The chemical problem at this site was one of mixed character. The target, the competence protein ComK from Bacillaceae, presented a greasy patch formed by Met13, Tyr16, Leu28, Met123 and Leu124, bordered by polar and charged groups: Asp33, His34, Lys113 and Glu125. Strand edges and loops also offered backbone groups for hydrogen bonding. A binder therefore had to fill the greasy patch and still satisfy its polar surroundings. The binder was a nanobody, which met the site mainly through its second and third binding loops, CDR2 and CDR3. Structures and outcomes alike were computed; any change in binding given here is a prediction, not a measurement. Residues are numbered sequentially along each chain.

Target sequence: MRERENPITMNTMAIYPAYHERYQSVILNQTGDHVFSKRSVKDLLDDVCMRNGASYDGRVKAVKHVLPYFRKTPVIISEDPYILAFPTMSPQHYECTWLFCSHIENFTHSNGKTFVHFKNGSMLEVSCSVRVLRTQMERASATLTYFSSYDADLPPSIEKMPGPAIYSSMLPFNPEDPPPIQI

Starting nanobody, the first working design: QVQLQESGGGLVQAGGSLRLSCAASGRTDSIVAMGWFRQAPGKEREFVAAVNLKIGFFYYADSVKGRFTISRDNAKNTVFLQMNSLKPEDTAVYYCAGADEFESITIEEEYDYWGKGTQVTVSS

The two are predicted to dock like this:
């Protein structure tokens, strides 16, 4: 693994902790490649977040400050291009998987197992329920919408348009999309 | 010390279905991925589908997406390939493969164990 280059890219579909004597994390790419890293999931996320203008912790604090997503908080990693991710459970949990929203097609449950279906036709078994996954997608969408709408209230909002397509197929919030902002 | 045995090949009409099985035996605890490759006459062996057994990740070649499904049993000793909507172009010897470690699930050179193959023939 090249240490100077962060392996999180536009190809990244998921990141999860590795329980391996040499590696701490695995990055799952839409190409079918598994990129093993000696760095932890948090260290990789923090590095890519910092390369894009703010630390992981700073991005989590910003979301918690304006939206009621205090656990399993979604994170906007990059705004140009947009990279949006959410954890399947507490980030400290050994089964926690970080999923990258732009690659997600759908979620299913079959034979007692929950699957994430990616747009490239691959799928990944996860340890949380379909309901949790749908909630996390809705929260991630609301997070992106909030921060995009906030910027749109300021000149010059046009610079925000080149990002990847927003996740329009995600289920709506209950009750509203996005949640009202209490400023 | 790992042996892979394919079964379920045969002759089928176009549009039909077949289910291939691959049973792993021996010291199988080290196997982290299992997959299917195929070789048509006069062509190079190509990737079909695979599963990362440790995390439950399922990946398919573009040519078989939506038609083929790879699955595994609860003990993770057997993988299956359900092949639906078969075409004459699917005619090939199908090989089961297993890996103790890998970086790319699609690269045949990363697979350590290979079955002898089973013939699948799709008639028009």

## Trial 1: F57Y + E101S

Shown here is the nanobody carrying F57Y + E101S, which was predicted to underperform the working design by a large margin; the working design stayed as it was. Phe57, in CDR2, had been buried among target residues Met13, Leu28, His34, Ser122 and Leu124, while Glu101, in CDR3, made only slight contact with target Arg22. The variant's placement on the target was too uncertain for its new contacts to be read. Tyrosine's added hydroxyl may have suited the mostly greasy pocket poorly, but the two substitutions were not separated.

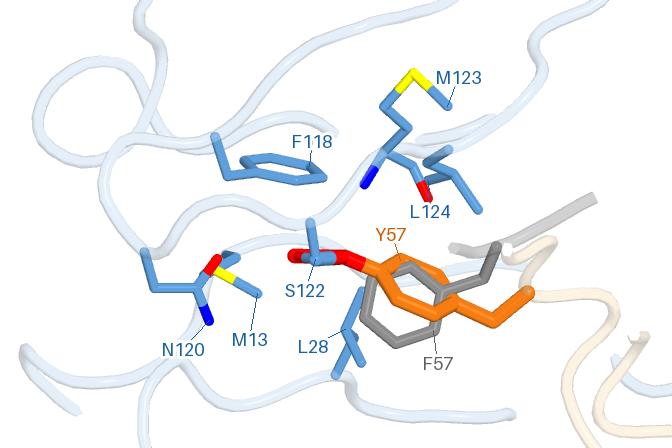
Close-up of F57Y, with the old side chain in gray, the new one in orange and target residues including Met13, Leu28, Ser122 and Leu124 in blue. Only one of the repeated predictions is pictured each time, with dashes for its possible hydrogen bonds; the discussion ignores those that don't recur across predictions.

## Trial 2: I55L

This variant carried I55L on the binder; its predicted affinity decreased greatly relative to the working design, which was kept. Ile55, in CDR2, had packed against the target's Tyr16 and Leu124. Leucine is equally greasy and the same size, but it branches at a different point. With no dependable model of the bound variant, the cause stayed open; a mismatch of shape is one plausible inference.

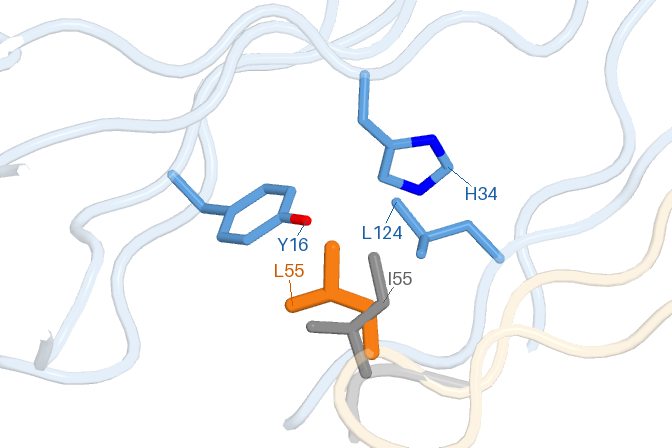
Close-up of I55L, the variant laid onto the earlier design's pose, with target residues Tyr16, His34 and Leu124.

## Trial 3: I55M + S104T

Following I55M + S104T, the binder was predicted to bind the target far less tightly, and the working design was retained. Ile55 was again the residue resting on target Tyr16 and Leu124. Ser104, in CDR3, had hydrogen-bonded to target Asp33. The computed complex was not settled enough to show what replaced either contact. Methionine's longer, unbranched side chain may have filled the Ile55 site less well, though S104T could have contributed.

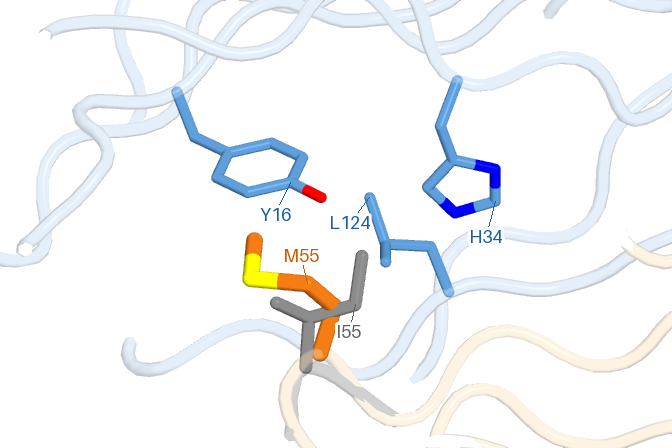
Close-up of I55M, the variant laid onto the earlier design's pose, with target residues Tyr16, His34 and Leu124.

## Trial 4: Y59Q

Y59Q, when placed in the working design, appeared strongly unfavorable to binding in the prediction and was not carried forward. The side chain of Tyr59, in CDR2, had hydrogen-bonded to the backbone of the target's Gln30 and Thr31, and had also packed against Gln30, Thr31, Gly32 and Ser122. Glutamine can still hydrogen-bond but has no aromatic ring, so lost packing is a reasonable inference. The variant's own contacts could not be read reliably.

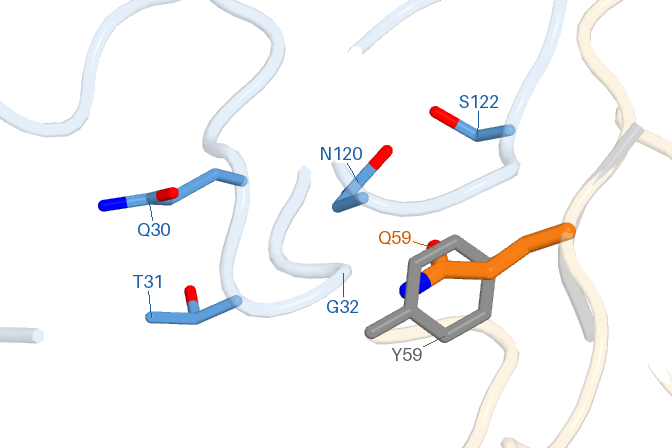
Close-up of Y59Q, with target residues Gln30, Thr31, Gly32, Asn120 and Ser122.

## Trial 5: E103R

With E103R, predicted binding improved, and the variant became the new working design. Residue 103 lies in CDR3. Glu103 had shared a backbone-to-backbone hydrogen bond with target His34 and had packed against target Phe36. Arg103 kept the backbone bond but lost the Phe36 packing, so the listed contacts alone did not explain the gain. The exchange of negative for positive charge may have helped, since the adjacent Ser104 engaged the acidic Asp33 of the target.

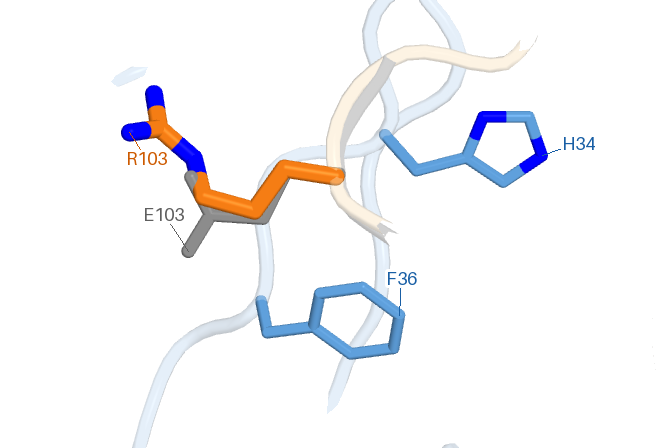
Close-up of E103R, with target residues His34 and Phe36.

## Trial 6: N52R

Shown here is the nanobody carrying N52R, which was predicted to fall far short of the working design in binding the target; the substitution was dropped. Asn52, in CDR2, had hydrogen-bonded to target His34. Arg52 packed against His34 instead, without that bond. Elsewhere, Tyr59 lost its hydrogen bonds to the backbone of target Gln30 and Thr31, along with its packing on Thr31. Phe58 gained contact with Phe115, and Lys65 with Gly121. The larger, charged arginine probably disturbed the fit around it.

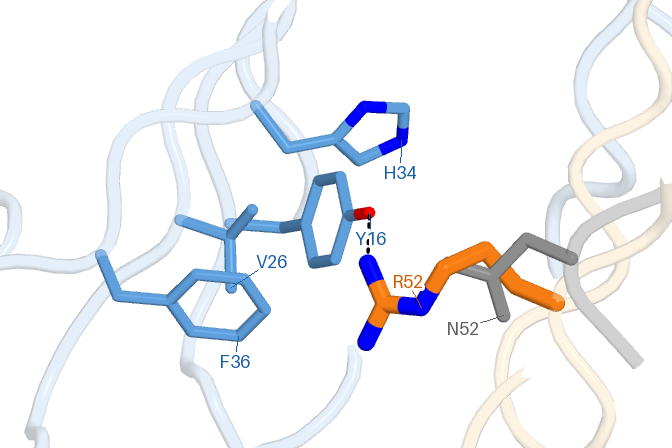
Close-up of N52R, with target residues Tyr16, Val26, His34 and Phe36.

## Trial 7: I55F + G56H

This variant carried I55F + G56H on the binder; its predicted affinity decreased greatly relative to the working design, which remained in place. In CDR2, Ile55 had packed against target Tyr16, Leu28 and Leu124, while Gly56 had shared a backbone-to-backbone hydrogen bond with target Glu125. The variant's pose was not trustworthy enough to say what became of these contacts. Both new side chains are bulkier, and crowding may have been the problem, but the pair was tested only together.

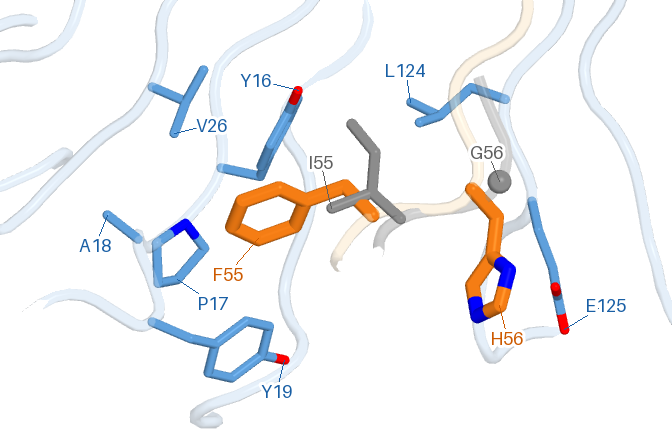
Close-up of I55F + G56H, with target residues including Tyr16, Val26, Leu124 and Glu125.

## Trial 8: N52L

Following N52L, the binder was predicted to bind the target less tightly, and the working design was unchanged. The hydrogen bond from Asn52 to target His34 disappeared; Leu52 made only faint contact with Tyr16 and Leu28. Tyr59 also lost its packing against Thr31. A new salt bridge between the binder's Glu101 and target Arg22 did not make up the difference. Leucine's side chain cannot hydrogen-bond, which probably explains at least part of the loss.

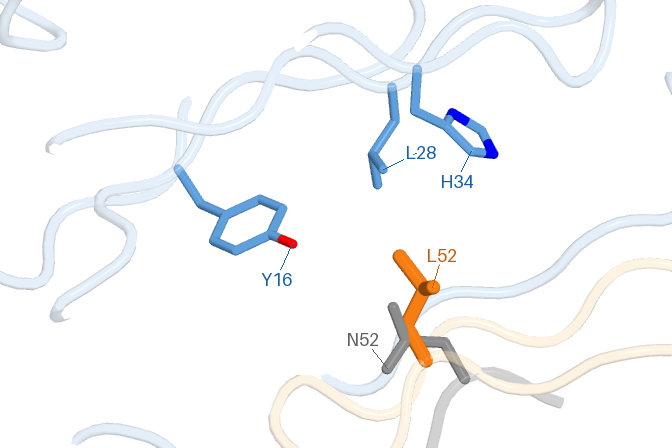
Close-up of N52L, with target residues Tyr16, Leu28 and His34.

## Trial 9: R103G + E108P

R103G + E108P, when placed in the working design, appeared unfavorable to binding in the prediction and was not adopted. Both positions lie in CDR3. Gly103 preserved the backbone-to-backbone hydrogen bond with target His34, and residue 108 had no steady target contact before or after. The contacts therefore did not account for the loss. Removal of the arginine's charged side chain may have mattered, but an effect of the proline could not be excluded.

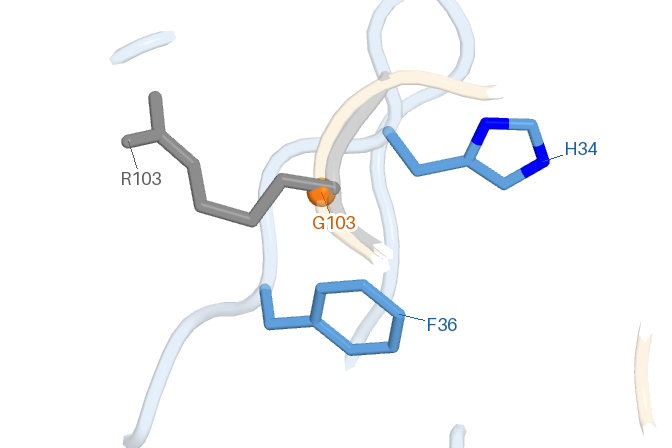
Close-up of R103G, with target residues His34 and Phe36.

## Trial 10: F57W + S104T

With F57W + S104T, predicted binding weakened greatly, and the working design was kept. Trp57 retained every target contact of Phe57, added packing against Gly32 and gained a hydrogen bond to Ser122. Thr104 kept the hydrogen bond to Asp33. However, Tyr59 lost its hydrogen bond to the Thr31 backbone, and Ile105 lost its packing on Gly32. The larger tryptophan may have cost these neighbors their places, though this pair alone could not show which substitution was responsible.

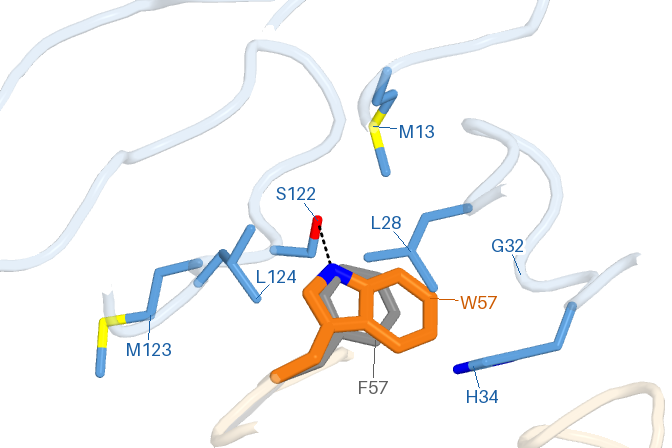
Close-up of F57W in the pair F57W + S104T, with target residues including Met13, Leu28, His34, Ser122 and Leu124.

## Trial 11: F57W

Shown here is the nanobody carrying F57W alone, which was predicted to underperform the working design by a large margin; the working design stood. Trp57 made the same contacts as in the preceding pair, including the hydrogen bond to target Ser122, and Lys65 gained contact with Gly121. F57W was thus enough by itself for a large predicted loss. The contact list, which only grew, did not explain it; strain from fitting the larger ring system is a possible inference.

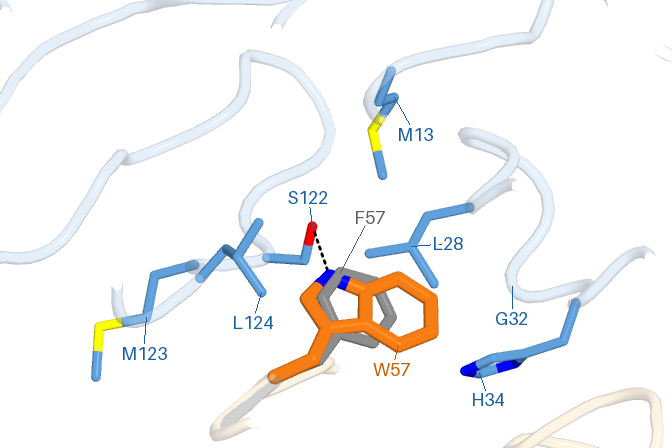
Close-up of F57W as a single substitution, with target residues including Met13, Leu28, His34, Ser122 and Leu124.

## Trial 12: G56I

This variant carried G56I on the binder; its predicted affinity decreased greatly relative to the working design, which was retained. Ile56 kept the backbone-to-backbone hydrogen bond with target Glu125 and added packing against the same residue. Meanwhile, framework residue Arg72 lost its salt bridge with Glu125, and was no longer close to the like-charged Lys113. A greasy side chain set against an acidic one is a poor exchange for a salt bridge, which may explain the result.

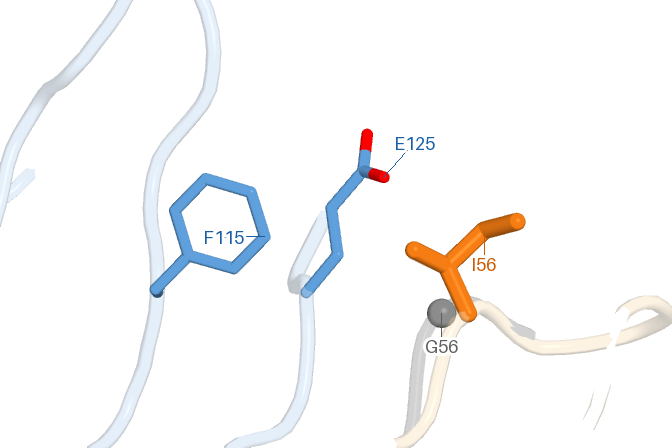
Close-up of G56I, with target residues Phe115 and Glu125.

## Trial 13: E101F + I105L

Following E101F + I105L, the binder was predicted to bind the target more tightly, and the variant became the new working design. Glu101 had made no steady contact; Phe101 packed against target Phe36, as Arg103 now did too. Leu105 kept the backbone-to-backbone hydrogen bond with target Gly32 but packed against His34 rather than Gly32. Ile55 lost contact with Leu28, and Tyr59 with Ser122. Aromatic packing on Phe36 probably helped, but the two substitutions were not separated.

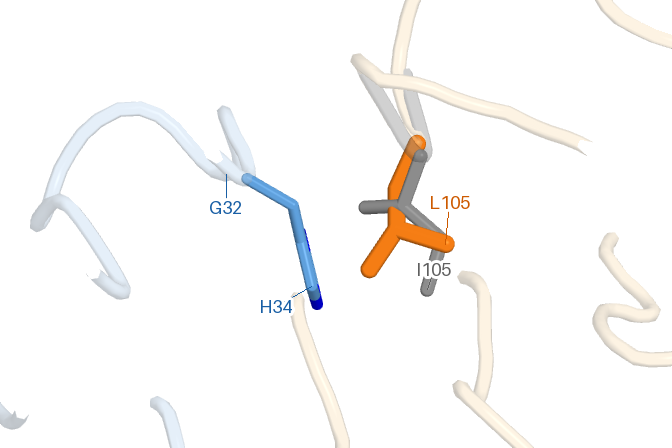
Close-up of I105L, with target residues Gly32 and His34.

## Trial 14: F102I + T106S

F102I + T106S, when placed in the working design, appeared roughly inconsequential for binding in the prediction, and the working design was left unchanged. Phe102, in CDR3, had packed against target His34; Ile102 only grazed His34 and Phe36. Residue 106 made slight contact with Thr31 both before and after. The backbone of Arg103 gained a hydrogen bond to His34, while Tyr59 lost its bond to the Gln30 backbone. These small gains and losses may have offset one another.

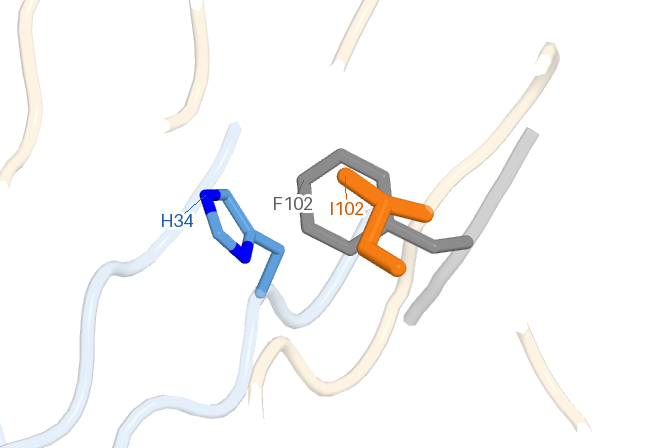
Close-up of F102I, with target residue His34.

## Trial 15: Y59L + L105T

With Y59L + L105T, predicted binding weakened greatly, and the substitutions were not carried forward. Leu59 lost the hydrogen bonds to the backbone of target Gln30 and Thr31, and packed against Ser122 instead of Thr31 and Gly32. Thr105 lost its backbone-to-backbone bond with Gly32 and made only marginal contact with Gly32 and His34. Arg103 also left Phe36, while Ile55 regained Leu28. Leucine cannot replace tyrosine's side-chain hydrogen bonds, a likely contributor, although the shares of the two substitutions were unresolved.

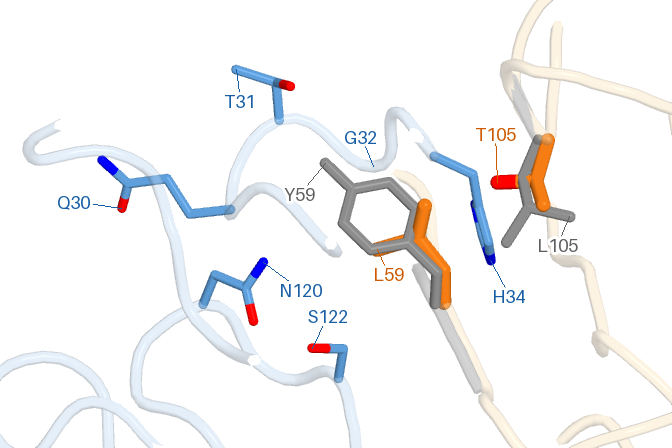
Close-up of Y59L + L105T, with target residues including Gln30, Thr31, Gly32, His34 and Ser122.

## The best design

The best design overall was the one reached in trial 13. It carried E101F + E103R + I105L relative to the start and was predicted to bind far better than it, with a confidently modelled interface.

Final nanobody: QVQLQESGGGLVQAGGSLRLSCAASGRTDSIVAMGWFRQAPGKEREFVAAVNLKIGFFYYADSVKGRFTISRDNAKNTVFLQMNSLKPEDTAVYYCAGADFFRSLTIEEEYDYWGKGTQVTVSS

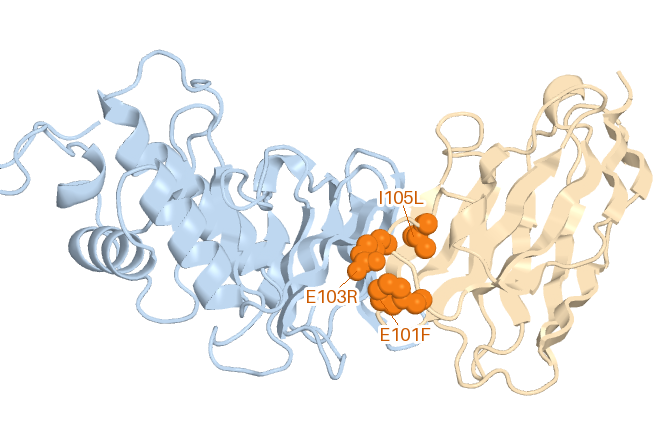
The whole final complex, with the target in pale blue, the binder in pale orange and the side chains that differ from the start as orange spheres.

## What this target wants from a binder

In CDR2, the predictions favored phenylalanine at 57, inside the pocket around Met13, Leu28 and Leu124. Tryptophan alone was costly there despite its extra contacts, and tyrosine failed in a pair. Position 55 favored isoleucine: leucine alone was strongly disfavored, and methionine and phenylalanine fared badly in pairs. Position 52 favored asparagine, which can hydrogen-bond to His34, over leucine or arginine. Position 56 favored glycine, beside Glu125 and the Arg72 salt bridge. Position 59 favored tyrosine, which combines an aromatic ring with hydrogen bonds to the target backbone; glutamine alone was strongly disfavored, and leucine fared badly in a pair.

In CDR3, arginine was favored over glutamate at 103, and probably over glycine, though that comparison included E108P. Phenylalanine at 101 and leucine at 105 were favored together, so their separate worth is unknown. Position 102 seemed more tolerant, as isoleucine held steady alongside T106S. Serine at 104 reached Asp33, but threonine there was never tested alone.

Phe58, Lys65 and Arg72 also contributed modelled contacts, but were never varied. Overall, the predictions favored keeping the closely fitted CDR2 intact, avoiding added bulk at 56 and 57, and seeking gains in CDR3 near Phe36 and His34.